Interviewer: What is the target?

Designer: It is an LpdD-like chaperone-like domain-containing protein from a Spirochaetota bacterium, possibly just one domain of it. The site is a largely hydrophobic face of strands, bordered by loops and a few glutamates. Nothing here is measured: structures and effects on binding all come from a model.

Interviewer: The target sequence is MEIILAYRETKPYRIDVSVMEVGNEIIAIAEGGDKPHIGSIAIAVPCLSLRDNSSPSSTVSVYNFGGHKDDRIASPLADLIARALNRVTVVLAGIHIEHAEEQDIDGILAQMSEINKKIIRKLKNYKL

The starting minibinder, of 81 residues, is NEVRRMIRALRRQLREVRERSAASGSSSSSARNLNFLERVLDLLEYRVDEAEARGEASEEFYRMIERVLRLLGIAIEEAAQ

The two are predicted to dock like this:
Amino acid sequence: MEIILAYRETKPYRIDVSVMEVGNEIIAIAEGGDKPHIGSIAIAVPCLSLRDNSSPSSTVSVYNFGGHKDDRIASPLADLIARALNRVTVVLAGIHIEHAEEQDIDGILAQMSEINKKIIRKLKNYKL
Amino acid sequence: NEVRRMIRALRRQLREVRERSAASGSSSSSARNLNFLERVLDLLEYRVDEAEARGEASEEFYRMIERVLRLLGIAIEEAAQ
Repeated sequence: MEIILAYRETKPYRIDVSVMEVGNEIIAIAEGGDKPHIGSIAIAVPCLSLRDNSSPSSTVSVYNFGGHKDDRIASPLADLIARALNRVTVVLAGIHIEHAEEQDIDGILAQMSEINKKIIRKLKNYKL
Repeated sequence: NEVRRMIRALRRQLREVRERSAASGSSSSSARNLNFLERVLDLLEYRVDEAEARGEASEEFYRMIERVLRLLGIAIEEAAQ
């Protein structure tokens, strides 16, 4: 097992993402905010797209403990990694802002979208 | 229950791997890997505690937790090598 990617951003919100390879599978944690804890777990199983039958895709299962925004972080990240590496991927996500307003939620989701782009670029350079 | 037994076993195994790693003078990369695994285990145990206290631990919940715990077990065994 090996941590293959670790990414940290402190502004506008604190977000840490760590990705570890375990055997033929992937486990990742995305956490941040004021009091980080896990709000969601997502498991993505790679598959072929029904449209193309050869394009990478995944089937995602999600368990949400309390915050619906955490599943909005966990699911896209799990799908992204599973498709990029063709491996089953487990993501634990929890980004919590006390007294969060709608703009905080939107900001976190936008920030994670940009982080996801950086992750995919790094994973394309990761072989093995 | 099974999940609790798995968590206890994984903590014991993780502790043993840390002790062997420390005795052999392992790198900071090795320590970061073990810290990652321990953090996943801590987060899962916290959620098991909360779900059971609230009476909200369904069979689907336990299946999800067990899936991740089995992956952690593989990771800890790999770290021991």

How do they meet?

Designer: Through the binder's second and third helices. Every edit is to the binder, and each variant is compared with the template, the best design so far.

Interviewer: Does Phe36→Met + Arg67→Glu improve or worsen binding?

Designer: It greatly improves predicted binding and becomes the template. On the second helix, Phe36 lies against target Ile3, Ser18, Met20, Ile27 and Ile29, whereas Met36 meets Met1 and Met20. On the third, Glu67 trades a salt bridge with target Glu25 for an unfavorable like-charge approach. Flexible methionine may let the helices settle better, but neither edit is isolated.

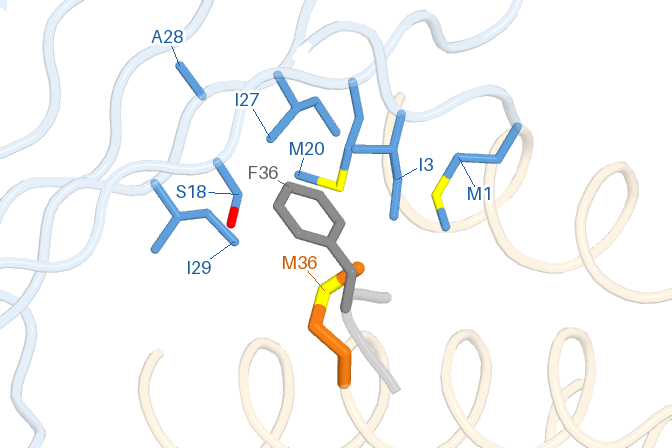
Phe36→Met near target Met1, Ile3, Met20 and Ile29, with the old side chain gray, the new orange and target residues blue. Only one of the repeated predictions is pictured each time, with dashes for its possible hydrogen bonds; the discussion ignores those that don't recur across predictions.

Interviewer: What does Val68→Thr + Leu72→Ile + Ile74→Val do to affinity?

Designer: It lowers predicted affinity. Position 68 shifts from target Ile41 to Val90, while 72 still grazes Ile27 and 74 still touches Val22. Threonine's hydroxyl may sit poorly on this greasy surface, though the other edits could contribute.

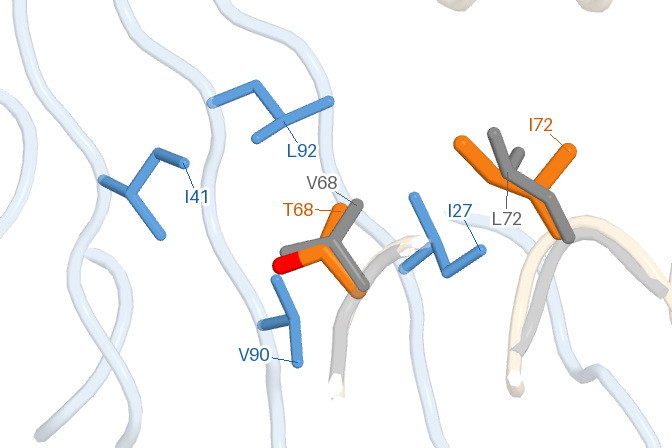
Val68→Thr and Leu72→Ile beside target Ile27, Ile41, Val90 and Leu92.

Interviewer: Explain what Arg47→His + Leu71→Ser + Ala79→Lys does to binding.

Designer: It severely impairs predicted binding, leaving no reliable placement on the target. In the template, Arg47 hydrogen-bonds to target His68 and the Ile38 backbone, Leu71 covers Glu25, Ile27 and Val90, and Ala79 hardly reaches Met1. Losing leucine's hydrophobic bulk is one plausible cause.

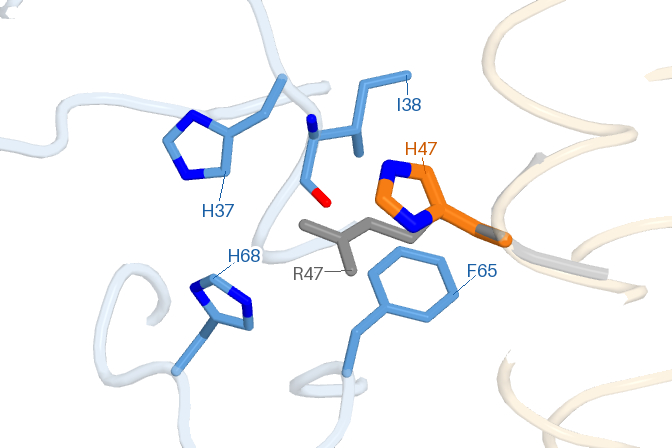
Arg47→His, laid onto the template's pose, near target His37, Ile38, Phe65 and His68.

Interviewer: Does Leu37→Ile + Leu44→Tyr + Arg54→Lys outperform the template?

Designer: No, it is predicted to underperform badly, with no dependable pose. The template's Leu37 rests on target Met1 and Leu44 on Ile38, while Arg54 only brushes Gly66. Tyrosine may be too big for position 44.

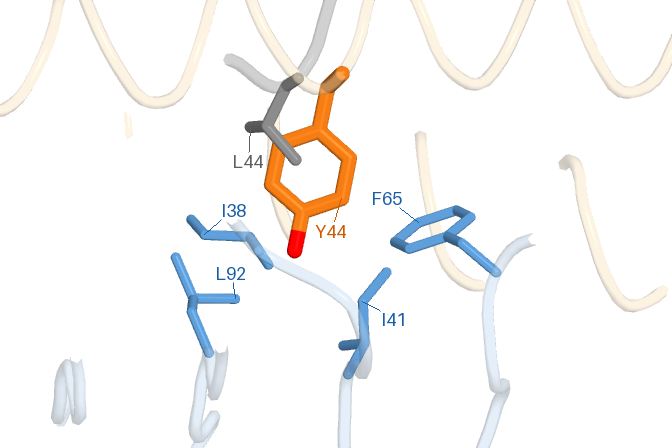
Leu44→Tyr among target Ile38, Ile41, Phe65 and Leu92.

Interviewer: Does Met64→Phe give better affinity?

Designer: No, poorer predicted affinity. Both side chains, on the third helix, touch target Ile41, Ile43, Ser61, Val62 and Tyr63, so the contacts don't explain the loss.

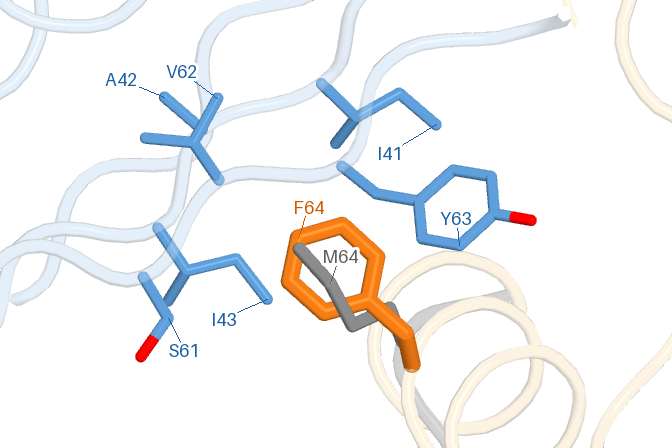
Met64→Phe against target Ile41, Ile43 and Tyr63.

Interviewer: Does Leu44→Tyr + Ala79→Val make a weaker binder?

Designer: Yes, far weaker in the prediction, and its placement is uncertain. Ala79 makes little contact, and both variants with Tyr44 lose the pose. That suggests a bulky, polar ring cannot replace leucine beside target Ile38, although tyrosine never appears alone.

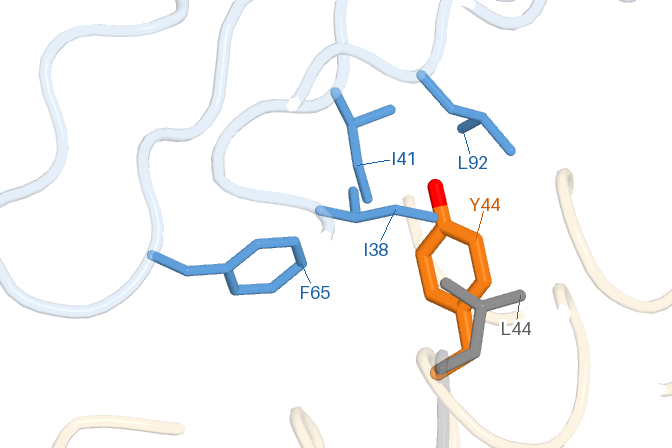
Leu44→Tyr with target Ile38, Ile41, Phe65 and Leu92.

Interviewer: Does Phe61→Met improve or worsen binding?

Designer: It improves predicted binding greatly, and is carried forward. Methionine keeps phenylalanine's partners, target Tyr63 and Phe65. Binder Glu60 now reaches Tyr63, binder Ile65 reaches Phe65, and Glu67 is no longer close to target Glu25. A slimmer, flexible side chain probably lets the third helix seat better against those rings.

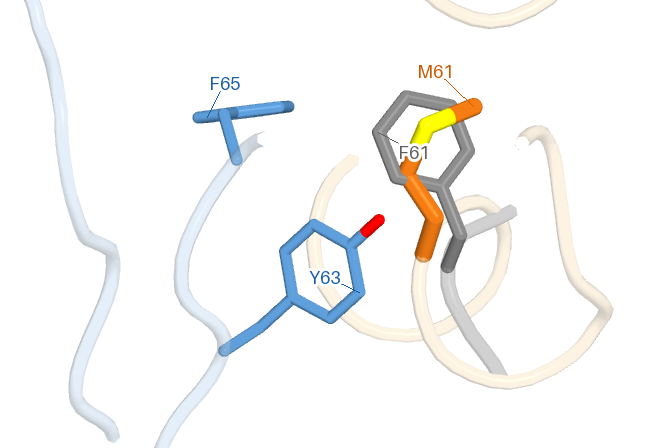
Phe61→Met beside target Tyr63 and Phe65.

Interviewer: What does Arg47→Ser do to affinity?

Designer: Nothing meaningful; predicted affinity holds and the template stays. Serine loses target His68 but still touches Phe65 and hydrogen-bonds to the Ile38 backbone. Arginine's long reach appears dispensable.

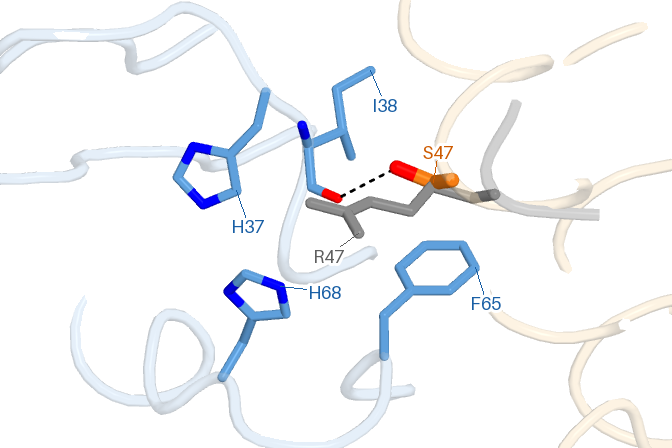
Arg47→Ser near target Ile38, Phe65 and His68.

Interviewer: Explain what Glu78→Asp + Ala79→His does to binding.

Designer: It impairs predicted binding. Near the binder's end, Glu78 lies against target Met1 and hydrogen-bonds to the backbones of Met1 and Gly23. Aspartate keeps only a bond to Met1, perhaps because it is too short to span the gap. His79, like alanine, scarcely touches Met1.

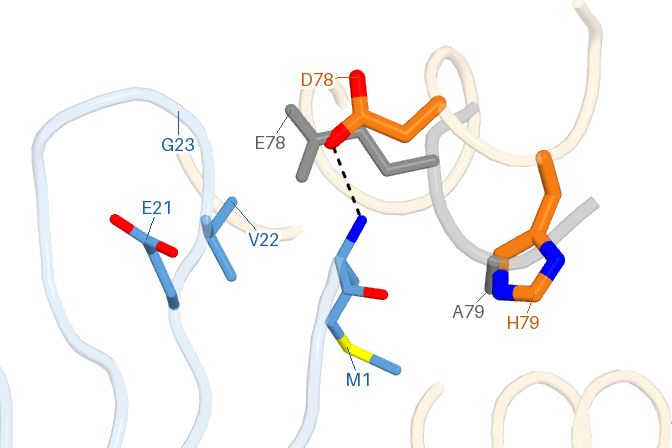
Glu78→Asp and Ala79→His near target Met1, Val22 and Gly23.

Interviewer: Does Leu71→Phe outperform the template?

Designer: No, it falls far behind in the prediction. Phenylalanine keeps target Glu25, Ile27 and Val90 and adds Val88, yet the extra contact doesn't help. The ring may overfill a space that suits leucine.

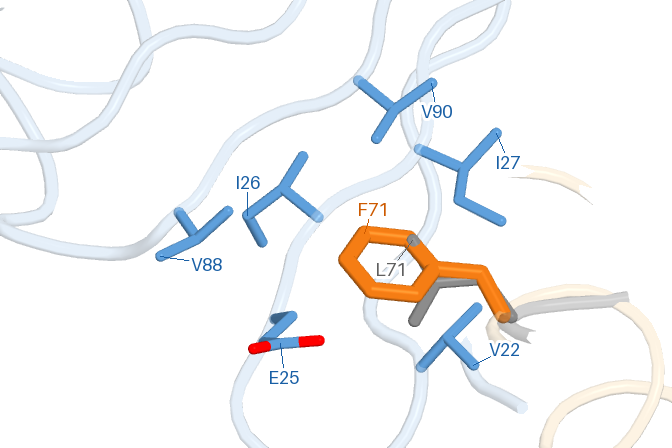
Leu71→Phe among target Glu25, Ile27, Val88 and Val90.

Interviewer: Does Arg70→Leu give better affinity?

Designer: No, predicted affinity is about equal, so the template stays. Arginine's salt bridge to target Glu25 disappears, and leucine finds no lasting partner. That bridge seems to add little, perhaps because water competes for the charges.

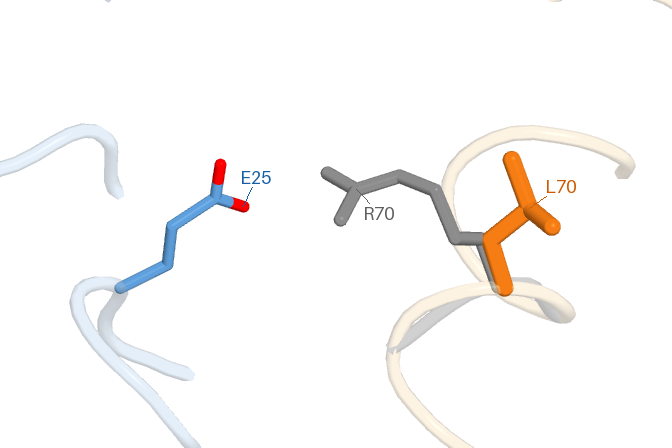
Arg70→Leu near target Glu25.

Interviewer: Does Met61→Phe + Ile74→Leu make a weaker binder?

Designer: Yes, the model makes it much weaker. Phe61 still meets target Tyr63 and Phe65, but binder Glu60 and Ile65 lose their contacts with them, reversing the earlier gain. Leu74 also only skims target Val22, where isoleucine rests firmly, so both edits may cost something.

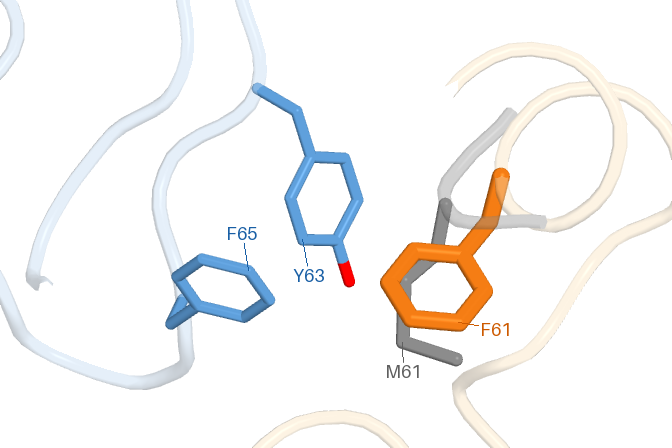
Met61→Phe beside target Tyr63 and Phe65.

Interviewer: Does Asn33→Lys + Leu43→Arg + Met64→Phe improve or worsen binding?

Designer: It improves predicted binding and becomes the template. Lys33 keeps asparagine's contact with target Met1, adds a hydrogen bond to its backbone and reaches Ile3. Arg43 retains target His37 and Ile38, adds Pro36, and takes over the salt bridge to Glu31 from binder Arg39. Long basic side chains offer both a greasy stem and a polar tip, which may suit these edges. Phe64 keeps methionine's partners; it hurt alone in an earlier template, so its share is unclear.

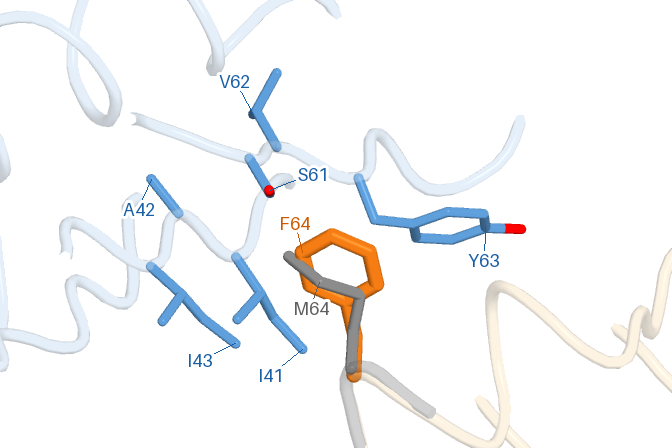
Met64→Phe against target Ile41, Ile43, Ser61 and Tyr63.

Interviewer: What does Leu37→Phe + Phe64→Met + Ala75→Pro do to affinity?

Designer: It sharply lowers predicted affinity. Positions 37 and 64 keep their partners, and Pro75 adds target Met1 to alanine's contact with Val22. However, binder Lys33 and Glu78 each lose a hydrogen bond to Met1, and Met36 loses touch with it. Proline may distort the third helix, or Phe37 may crowd Met1.

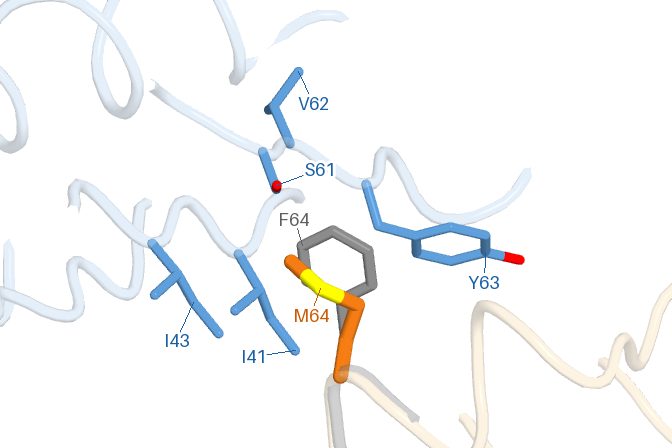
Phe64→Met against target Ile41, Ile43 and Tyr63.

Interviewer: Explain what Arg47→Gln + Glu60→Arg does to binding.

Designer: It leaves predicted binding about unchanged, and isn't kept. Glutamine gives up target His37 and His68 but holds Phe65 and the Ile38 backbone. Arg60 stays on target Tyr63 and adds a hydrogen bond to the Val62 backbone, with no net benefit.

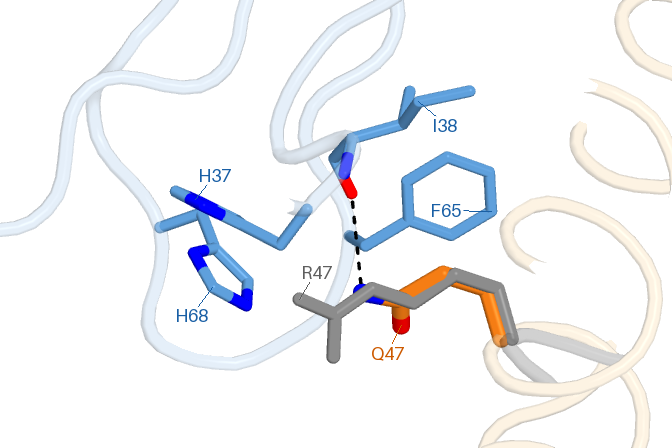
Arg47→Gln near target His37, Ile38, Phe65 and His68.

Interviewer: Does Arg43→Phe + Ile74→Glu outperform the template?

Designer: No, it is predicted to do far worse. Phe43 abandons the salt bridge with target Glu31 and lies among Ile38, Ile41, Phe65 and Leu92, while binder Leu44 loses Ile38. Glu74 exchanges a hydrophobic contact with target Val22 for a like-charge approach to Glu25. Either could be responsible.

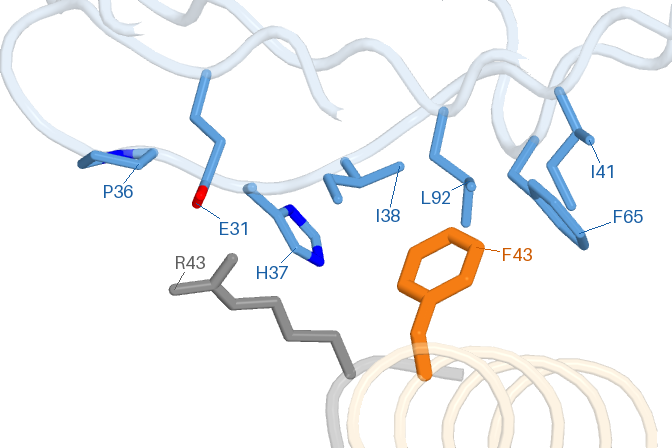
Arg43→Phe with target Glu31, Ile38, Phe65 and Leu92.

Interviewer: Does Glu56→Arg give better affinity?

Designer: No, about equal predicted affinity, so the template stays. This binder loop residue only brushes target Tyr63 and Gly66, and arginine makes no persistent contact. Charge probably matters little this far out.

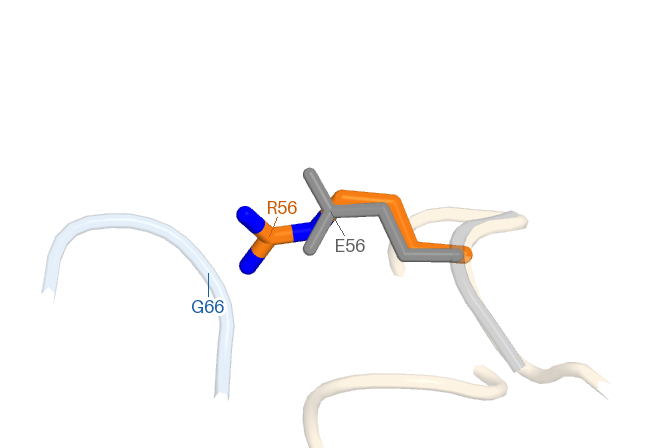
Glu56→Arg near target Gly66.

Interviewer: Does Arg47→Lys make a weaker binder?

Designer: No, predicted binding is essentially unchanged, as is the template. Lysine loses the hydrogen bonds to target His37 and the Ile38 backbone, but touches Ile38 and Phe65 and bonds to His68. No particular hydrogen bond here seems essential.

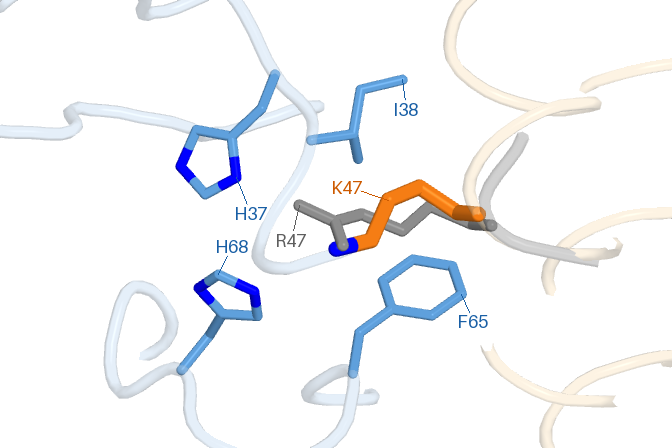
Arg47→Lys near target His37, Ile38, Phe65 and His68.

Interviewer: Does Arg43→His + Met61→Tyr + Phe64→Thr improve or worsen binding?

Designer: It greatly worsens predicted binding. His43 loses target Glu31 and Pro36, Tyr61 puts a ring back against Tyr63 and Phe65, and Thr64 retains only Ile41. Small, polar threonine probably leaves that patch poorly covered, but all three edits are suspects.

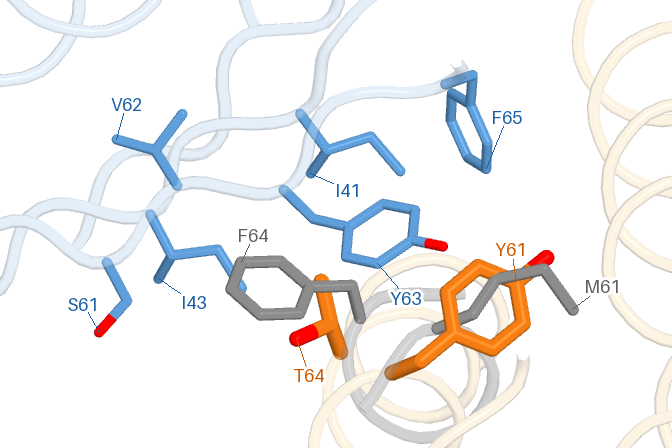
Phe64→Thr and Met61→Tyr near target Ile41, Ile43, Tyr63 and Phe65.

Interviewer: Which design is best overall?

Designer: The one carrying Asn33→Lys + Phe36→Met + Leu43→Arg + Phe61→Met + Met64→Phe + Arg67→Glu. It is predicted to bind far better than the start, with a confidently modelled interface.

Its sequence is NEVRRMIRALRRQLREVRERSAASGSSSSSARKLNMLERVLDRLEYRVDEAEARGEASEEMYRFIEEVLRLLGIAIEEAAQ

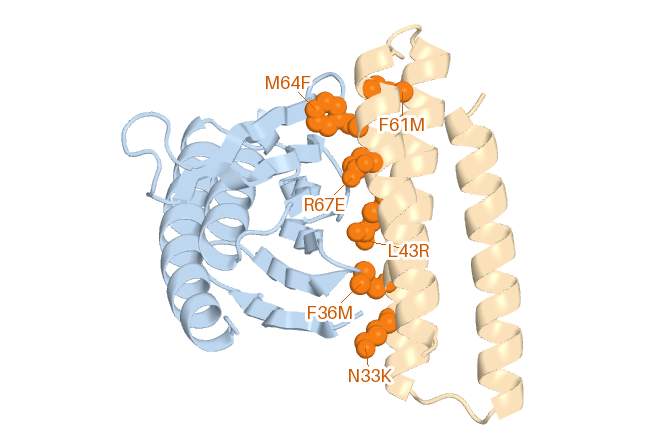
The final complex, with the target pale blue, the binder pale orange and side chains that differ from the start as orange spheres.

Interviewer: What does this target want from a binder?

Designer: The predictions favor hydrophobic side chains of the right size. The clearest cases are methionine at 61, against target Tyr63 and Phe65, and leucine at 71, over Ile27 and Val90. Less directly, they favor Met36 by target Met20, Leu44 by Ile38, Val68 by Ile41, Ile74 by Val22, and a large hydrophobe at 64.

At the edges they favor long polar residues: Lys33 and Glu78 holding target Met1, and Arg43 pairing with Glu31, though none is isolated. Binder positions 47, 56 and 70 tolerate change.

The predictions argue against aromatic rings at 61 and 71 and, from combined edits only, against tyrosine at 44, small polar residues at 64, 68 or 71, glutamate at 74, proline at 75 and a shorter side chain at 78.